Q: The target is PulF, a type II secretory pathway component from Rhodobacterales: MTEEKKPKRPQQVFTLVIEVGRCAGDGLPKGATGAALMCYASGVDEAEAVRETVALLKTADMAPLDVSGYGTLEERLANGDEIDAEERALMQRALAENSVVVAQVTPFYD
The starting binder is a nanobody: EVQLVESGGGLVQAGGSLRLSCVASGITISSHSMAWYRQPPGNERDWVATIIFRLTYYADSVKGRFTVSRDNAKNTLYLQMNSLEPEDTATYYCWDENRQIWGQGTLVTVSS

Backbone model:
């Protein structure tokens, strides 16, 4: 028996909105000047979820500029958010796969 | 049935104000990316404003004059339009980015 075990910090799913600019090959629609990405990201805390999301977006040739956090599933429910079955399924997928799901891309046009 | 229904359009003099509403039914929009677009006569549909949670984004042509907002208790998206110009004449559409659905549109005519 090990003398001391480090406690496992449970993975949680975080809701993030990432503002991105433009880069060659980023896959955003022509004419868009940038976009907001709604993401569900697994992590032990928000800082890890943010780091993993930013890293993933950079490997997809995107240009993250700003991050806004909206908390865990539990925190959003406590704040009065209604989370329908489709959104909940995407959050559960991100958690189960220990991954980041980009749930929505909202382009901006000037 | 899932619907977005706009209202509040009409005829207004330049310099005037209007408030557009978009009532959602059959879905809850509180965590959705919601937007207003407009289609001037004979032109393509142009982006106007987007709201995601508390974040708002505006096309340059409407910044400082238009305000997008949402009342989650009423499941309703709003567009407050101030200092209206003849160039704002268009049919205004509500858009739910998550569900990829449009409303029917409401016509705004700004006379000089």
């Amino acid at each position: 028996m090990t003398e001391e075990k480090k406690p496992k910090r449970p993975q949680q799913v975080f809701t993030l909105v990432i503002e991105v600019g433009r880069c060659a090959g980023d896959g955003l629609p022509k004419g868009a000047t940038g976009a907001a990405l709604m993401c569900y990201a697994s992590g032990v805390d928000e800082a890890e979820a943010v780091r993993e999301t930013v890293a993933l977006l950079k490997t997809a040739d995107m240009a993250p500029l700003d991050v806004s956090g909206y908390g865990t599933l539990e925190e959003r429910l406590a704040n009065g958010d209604e989370i329908d079955a489709e959104e909940r399924a995407l959050m559960q997928r991100a958690l189960a796969e220990n991954s980041v799901v980009v749930a929505q891309v909202t382009p901006f046009y000037d | 049935e899932v619907q977005l229904v706009e209202s509040g359009g009409g005829l207004v003099q330049a310099g005037g104000s209007l408030r557009l509403s978009c009532v959602a039914s059959g879905i809850t929009i509180s965590s959705h990316s919601m937007a207003w677009y407009r289609q001037p006569p004979g032109n393509e549909r142009d982006w106007v404003a987007t709201i995601i949670f508390r974040l708002t984004y505006y096309a340059d042509s409407v910044k400082g004059r238009f305000t997008v907002s949402r009342d989650n208790a009423k499941n309703t998206l709003y567009l407050q339009m101030n200092s209206l110009e003849p160039e704002d004449t268009a049919t205004y559409y509500c858009w739910d980015e998550n569900r990829q659905i449009w409303g029917q549109g409401t016509l705004v005519t700004v006379s000089s």
How does it sit?

A: Every structure and outcome here is predicted, with no experimental check. Numbering runs sequentially along each chain. The binder's CDR2 covers target strands around Val17, Met38, Tyr70 and Phe108. CDR1 reaches Glu82, Glu87 and Thr106, CDR3 meets Gln104, and framework Trp47 rests against Phe108 and Tyr109. Below, edited residues are the binder's and their contact partners are the target's.

Q: Arginine 54 to phenylalanine and glutamate 97 to aspartate replace residues touching Tyr70 and Gln104/Thr106, respectively. Is this variant predicted to bind more strongly or weakly than the start?

A: Far more weakly. No reliable pose emerges, so the cause is unclear.

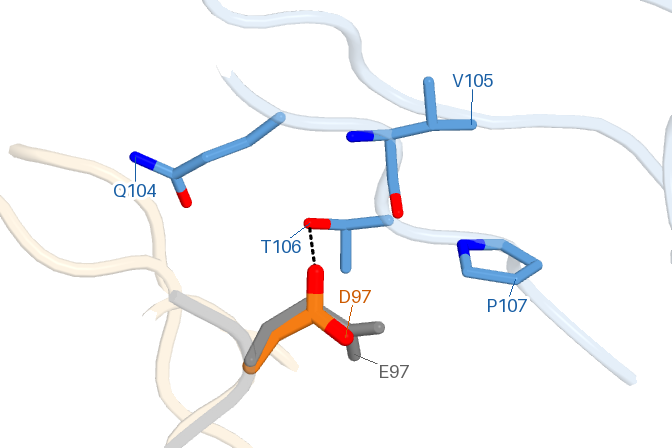
Glutamate 97 to aspartate near Gln104 and Thr106, with the old side chain gray, the new orange and target residues blue. The close-ups each come from a single predicted structure, whose polar contacts are dashed; the description keeps to bonds found in a majority of the models.

Q: Would phenylalanine 53 to aspartate, leucine 55 to glycine and tyrosine 57 to tryptophan be a predicted gain or loss? Phe53 contacts Thr15, Val17, Met38, Tyr70 and Arg76; Leu55 touches Val17; Tyr57 touches Ala36 and Phe108.

A: A large loss, with no dependable placement. Stripping hydrophobic cover from Val17 may contribute.

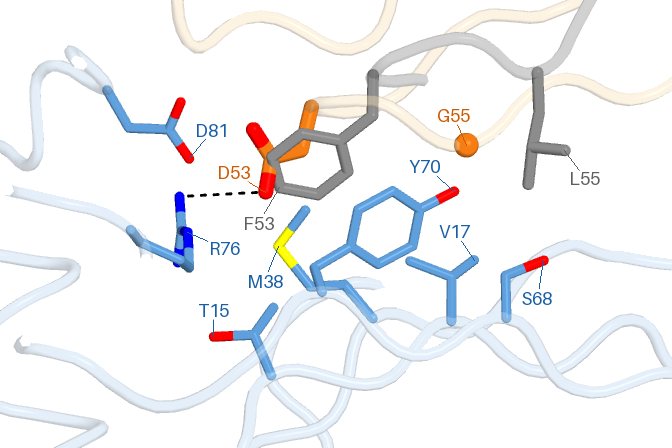
Phenylalanine 53 to aspartate and leucine 55 to glycine near Val17, Met38 and Tyr70.

Q: What is the predicted verdict on threonine 28 to alanine, serine 31 to proline and threonine 50 to tryptophan? The originals hydrogen-bond to Glu82, hydrogen-bond to Glu87 and touch Thr106, respectively.

A: A major hindrance, leaving the pose uncertain. Two hydrogen-bonding hydroxyls disappear, and tryptophan may crowd Thr106.

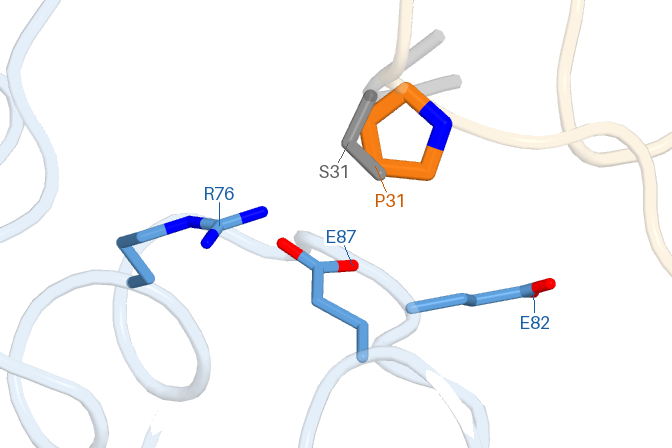
Serine 31 to proline near Glu82 and Glu87.

Q: Serine 31 to arginine and alanine 59 to tyrosine alter the Glu87 partner and a residue grazing Tyr109. Stronger or weaker predicted binding?

A: Much weaker, without a trustworthy pose. Arginine complements the nearby acids in charge, but either replacement may be too bulky.

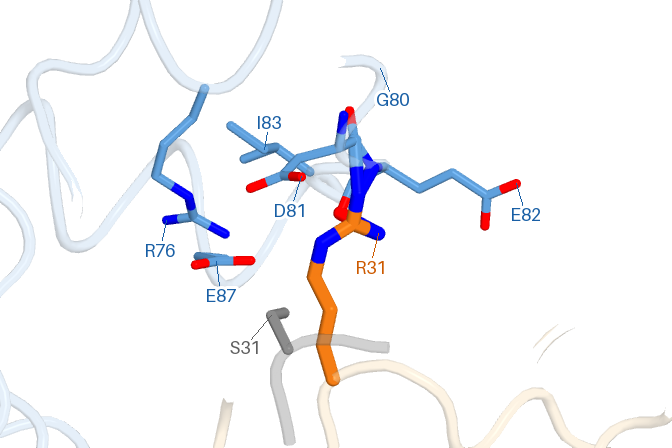
Serine 31 to arginine near Asp81, Glu82 and Glu87.

Q: Is a gain or loss expected from serine 31 to asparagine and threonine 50 to isoleucine, at the Glu87 and Thr106 contacts?

A: A heavy loss, with no settled pose. Both side chains grow, perhaps where space is limited.

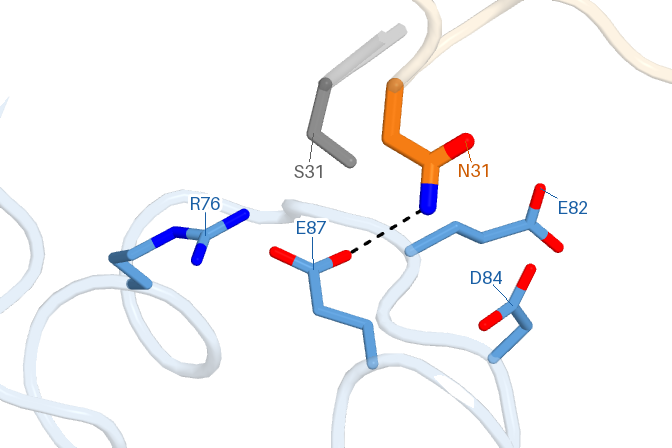
Serine 31 to asparagine near Glu82 and Glu87.

Q: Should threonine 50 to isoleucine, beside Thr106, help or hinder when paired with tyrosine 58 to histidine, which only brushes Asp110?

A: It is predicted to hinder badly, and the pose is unresolved. Enlarging position 50 is a recurring suspect, though never tested alone.

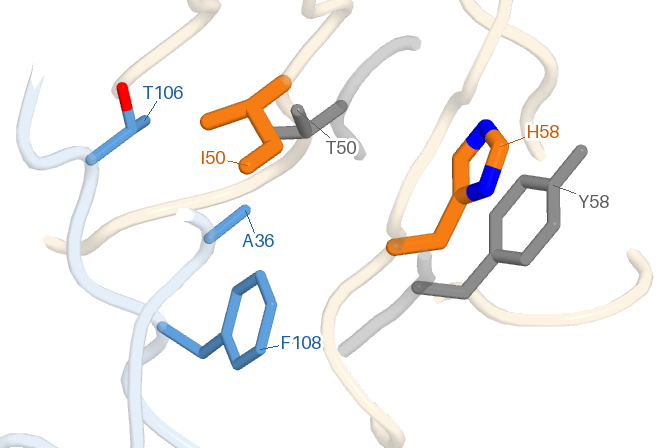
Threonine 50 to isoleucine and tyrosine 58 to histidine, with Thr106 and Phe108.

Q: Take isoleucine 52 to glutamine, tyrosine 58 to isoleucine and asparagine 98 to aspartate. Ile52 touches Val17, Tyr58 grazes Asp110, and Asn98 grazes Met38 and Gln104. Stronger or weaker in the prediction?

A: About on par, but in another pose, so the start remains the current lead. Gln52 meets Val54, Asp98 forms a salt bridge with Lys58, and Ile58 has no stable partner. This says little about the original site.

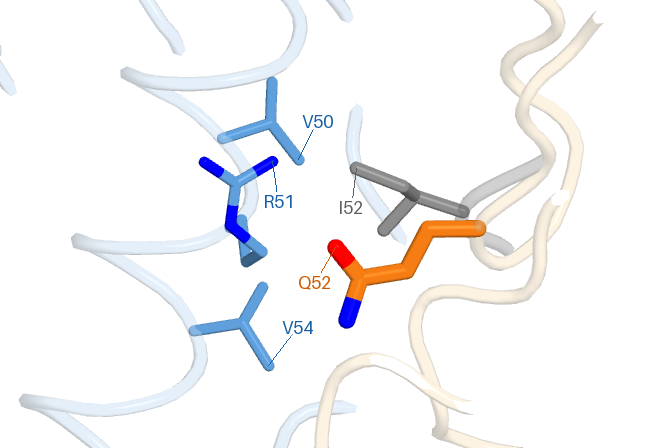
Isoleucine 52 to glutamine near Val54, with the old binder overlaid on the new pose.

Q: Would serine 33 to alanine, phenylalanine 53 to aspartate and leucine 55 to phenylalanine bring a modelled gain or loss? Ser33 hydrogen-bonds to Thr106, and the others share Val17.

A: Neither, and the current lead stays. The binder relocates: Phe55 settles against Leu56, Leu57, Ala60, Val100 and Val102, while Ala33 and Asp53 make only glancing contact. The new hydrophobic patch may offset the abandoned one.

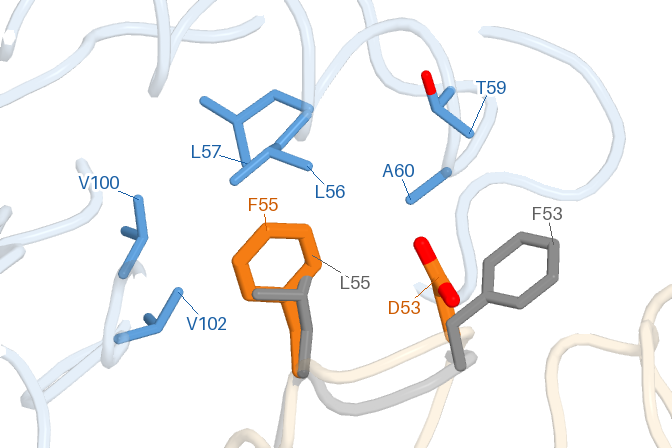
Leucine 55 to phenylalanine and phenylalanine 53 to aspartate near Leu56, Ala60 and Val100, with the old binder overlaid on the new pose.

Q: What is the forecast for serine 31 to lysine and phenylalanine 53 to tyrosine, changing the Glu87 partner and the ring by Met38 and Tyr70?

A: A serious hindrance, with no convincing pose. Tyrosine keeps the ring, making lysine the likelier problem.

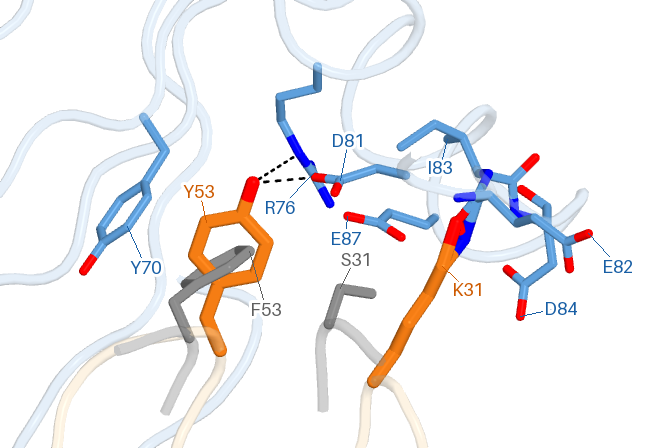
Phenylalanine 53 to tyrosine and serine 31 to lysine near Tyr70, Arg76 and Glu87.

Q: Leucine 55 to isoleucine and tyrosine 57 to glutamine affect the contacts with Val17 and Ala36/Phe108. Is predicted binding stronger or weaker?

A: Far weaker, and the binder cannot be placed reliably. Glutamine may cover Phe108 poorly.

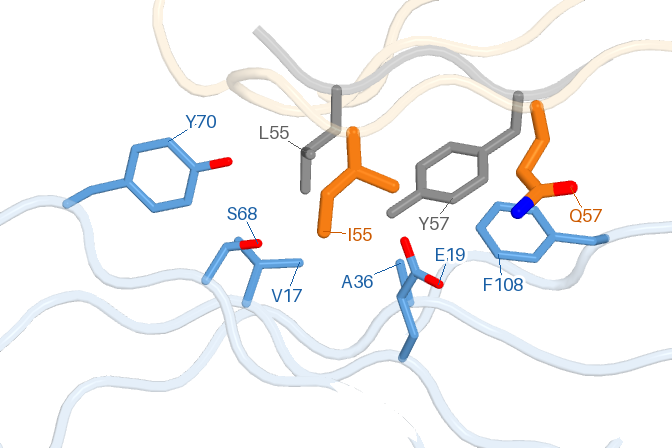
Leucine 55 to isoleucine and tyrosine 57 to glutamine near Val17 and Phe108.

Q: Serine 33 to histidine and alanine 59 to valine replace the Thr106 hydrogen-bond partner and the residue skimming Tyr109. A computed gain or loss?

A: A large loss, with no clear pose. A ring may not fit against Thr106.

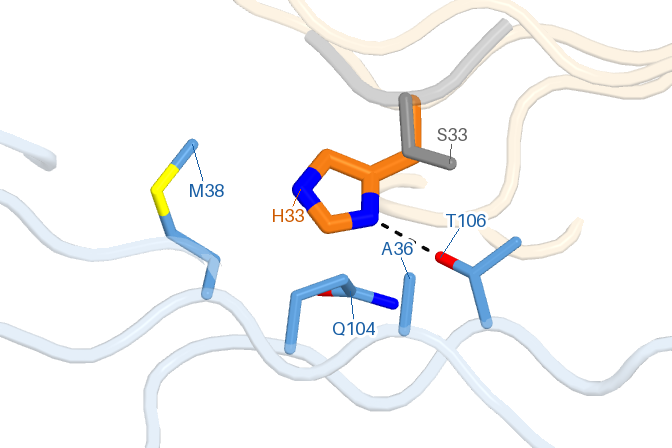
Serine 33 to histidine near Gln104 and Thr106.

Q: Are serine 30 to histidine, threonine 50 to alanine and glutamate 97 to glutamine expected to help or hinder? Ser30 grazes Glu82, Thr50 touches Thr106, and Glu97 touches Thr106 and Gln104, with a backbone hydrogen bond to the latter.

A: They help in the prediction, and this becomes the current lead. His30 rests on Glu82, Ala50 eases off Thr106, and Gln97 stays against Gln104. The binder's Ile52 gains Ala36 and Met38, and its Arg54 pairs with Asp81, though Ser31 loses its hydrogen bond. Less bulk and less negative charge may improve seating on this acidic target, but the credit is shared.

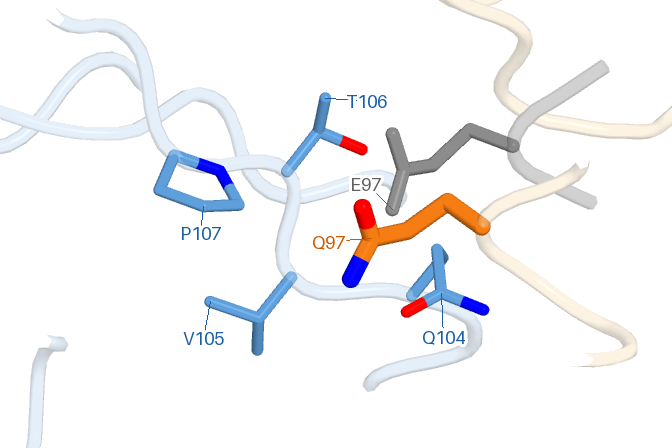
Glutamate 97 to glutamine near Gln104 and Thr106.

Q: On that lead, consider serine 31 to glycine and arginine 54 to lysine. Ser31 touches Glu87; Arg54 lies on Tyr70, near Arg76, and pairs with Asp81. Stronger or weaker predicted binding?

A: Much weaker. Gly31 only grazes Met38, Lys54 scarcely reaches Tyr70, and the binder's Ser33 loses its packing against Thr106. The salt bridge disappears, suggesting that charge alone cannot replace arginine's broad, flat tip.

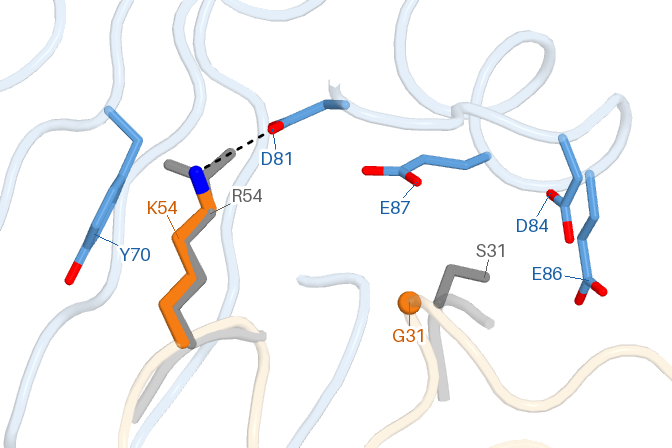
Arginine 54 to lysine and serine 31 to glycine near Tyr70, Asp81 and Glu87.

Q: Would serine 31 to asparagine, serine 33 to tyrosine and asparagine 98 to glutamine be a predicted gain or loss? Ser31 touches Glu87, while the others hydrogen-bond to Thr106 and Gln104.

A: A steep loss, without a credible pose. All three grow, possibly overcrowding close polar contacts.

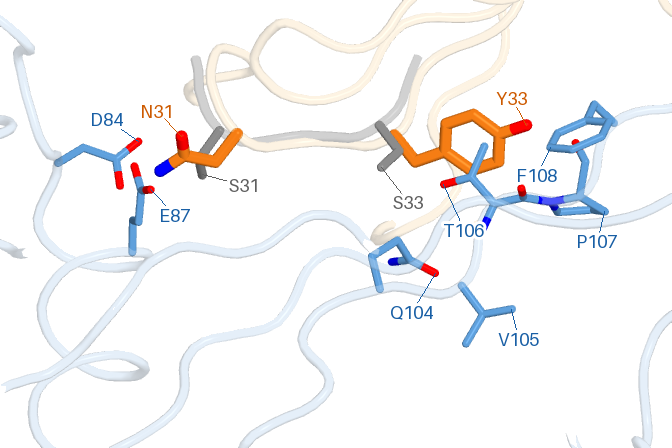
Serine 33 to tyrosine and serine 31 to asparagine near Thr106 and Glu87, with the variant overlaid on the earlier pose.

Q: What is the modelled verdict on leucine 55 to lysine and tyrosine 57 to arginine, where the originals cover Val17 and Ala36/Phe108?

A: A help, giving a new current lead. Lys55 keeps Val17, forms salt bridges with Glu19 and Asp66, and hydrogen-bonds to Ser68. Arg57 keeps Phe108 and pairs with Glu19 and Asp110. The binder's Asp60 gains a backbone hydrogen bond with Asp110, while its Ile52 leaves Met38. Long basic side chains probably suit this edge because their stems cover hydrophobic residues while their tips reach acids.

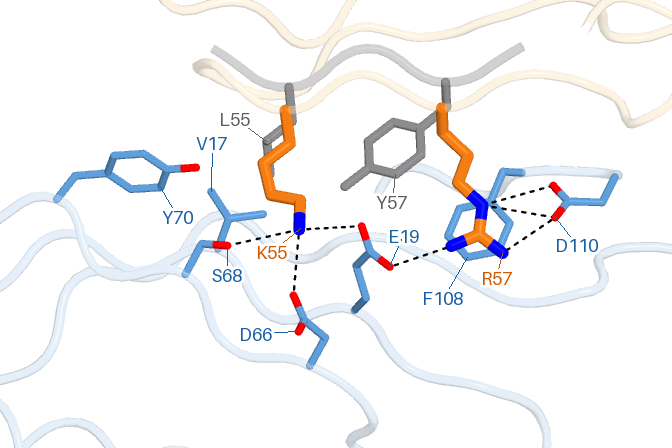
Leucine 55 to lysine and tyrosine 57 to arginine near Glu19, Asp66 and Asp110.

Q: Now take isoleucine 52 to methionine, phenylalanine 53 to isoleucine and arginine 57 to leucine. Ile52 touches Ala36 and Thr106, Phe53 spans Thr15 to Arg76, and Arg57 holds Glu19, Phe108 and Asp110. Stronger or weaker in the prediction?

A: Far weaker. Met52 covers Val17, Ala36 and Met38, but Ile53 retains only Met38 and Tyr70, and Leu57 cannot form salt bridges. The binder's Ser33 trades Thr106 for Gln104, and its Asp60 loses the backbone bond. Losing the ring and the charge probably outweighs the added contacts.

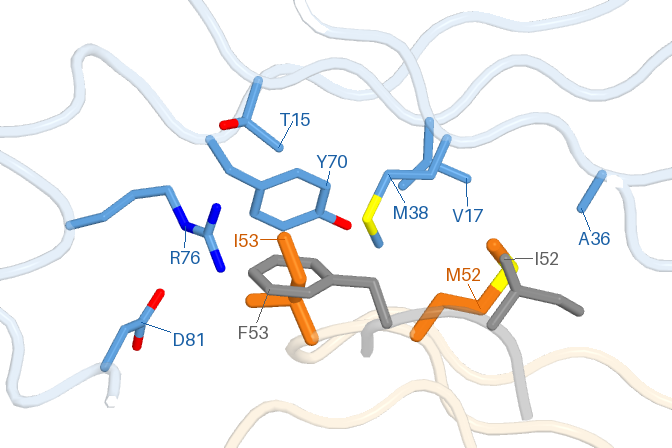
Phenylalanine 53 to isoleucine and isoleucine 52 to methionine near Val17, Met38 and Tyr70.

Q: Would isoleucine 52 to valine and phenylalanine 53 to tyrosine, starting from those same contacts, be an expected gain or loss?

A: A predicted gain, and both edits enter the current lead. Val52 touches Val17, Ala36 and Thr106. Tyr53 leaves Thr15 and Val17 but keeps Met38 and Tyr70, and hydrogen-bonds to Arg76 and Asp81. The binder's Ser31 regains its Glu87 hydrogen bond. The hydroxyl likely suits this polar rim, so tyrosine's earlier failure may reflect the accompanying Lys31 or the different background.

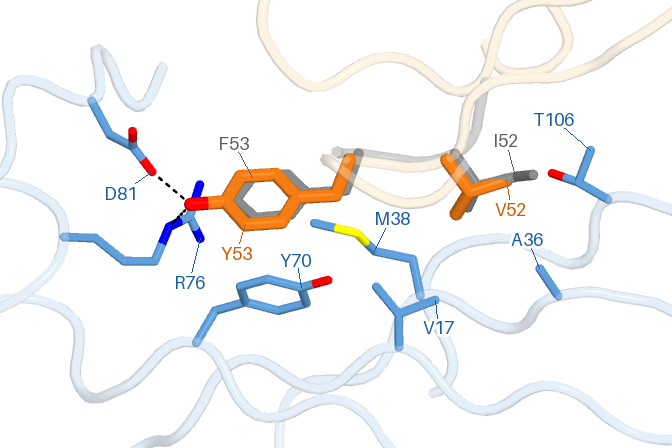
Phenylalanine 53 to tyrosine and isoleucine 52 to valine near Val17, Arg76 and Asp81.

Q: Should threonine 28 to lysine, histidine 30 to arginine and serine 31 to arginine help or hinder? Thr28 now has no stable partner, while His30 and Ser31 hydrogen-bond to Glu82 and Glu87.

A: They hinder in the prediction, so the current lead stays. Lys28 finds no lasting contact, Arg30 bonds to Glu82's backbone, and Arg31 pairs with Asp84 and Glu86. The binder's Tyr53 loses packing on Asp81, and its Asp60 loses its hold on Asp110. The new salt bridges may come at the cost of fit elsewhere.

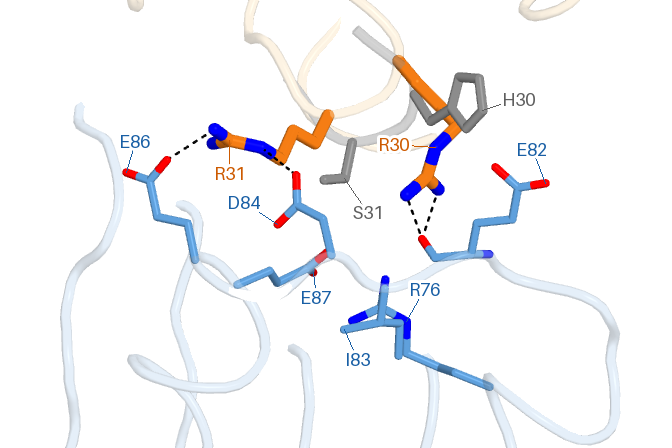
Histidine 30 to arginine and serine 31 to arginine near Glu82, Asp84 and Glu86.

Q: Which design is best overall?

A: The one carrying His30, Ala50, Val52, Tyr53, Lys55, Arg57 and Gln97, predicted to bind far better than the start, with a confidently modelled interface: EVQLVESGGGLVQAGGSLRLSCVASGITIHSHSMAWYRQPPGNERDWVAAIVYRKTRYADSVKGRFTVSRDNAKNTLYLQMNSLEPEDTATYYCWDQNRQIWGQGTLVTVSS

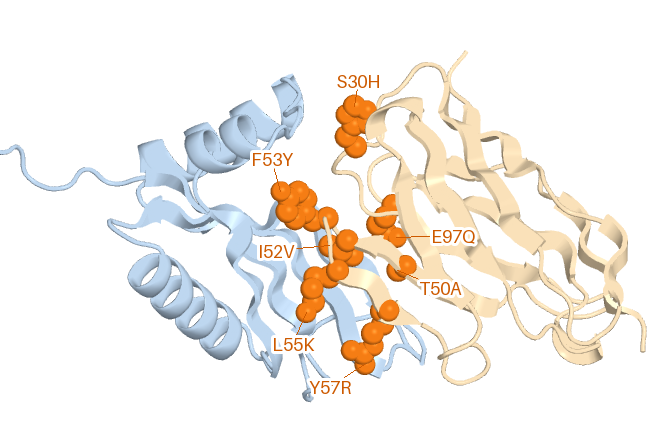
The final complex, with the target pale blue, the binder pale orange and changed side chains as orange spheres.

Q: What does this target want from a binder?

A: The predictions favor a CDR2 combining hydrophobic cover with positive charge: compact Val52 over Val17 and Ala36, aromatic Tyr53 bonding to Arg76 and Asp81, Arg54 pairing with Asp81, and Lys55 and Arg57 reaching Asp66, Glu19 and Asp110. Around it, they favor binder His30 at Glu82, small serines at 31 and 33 for Glu87 and Thr106, neutral amides at 97 and 98 by Gln104, and Trp47 against Phe108 and Tyr109.

They disfavor bulk at binder positions 31, 33 and 50, losing the ring at 53, and replacing Arg54. Extra positive charge in CDR1 brings no predicted benefit. Since every variant combines edits, each single-position preference remains an inference.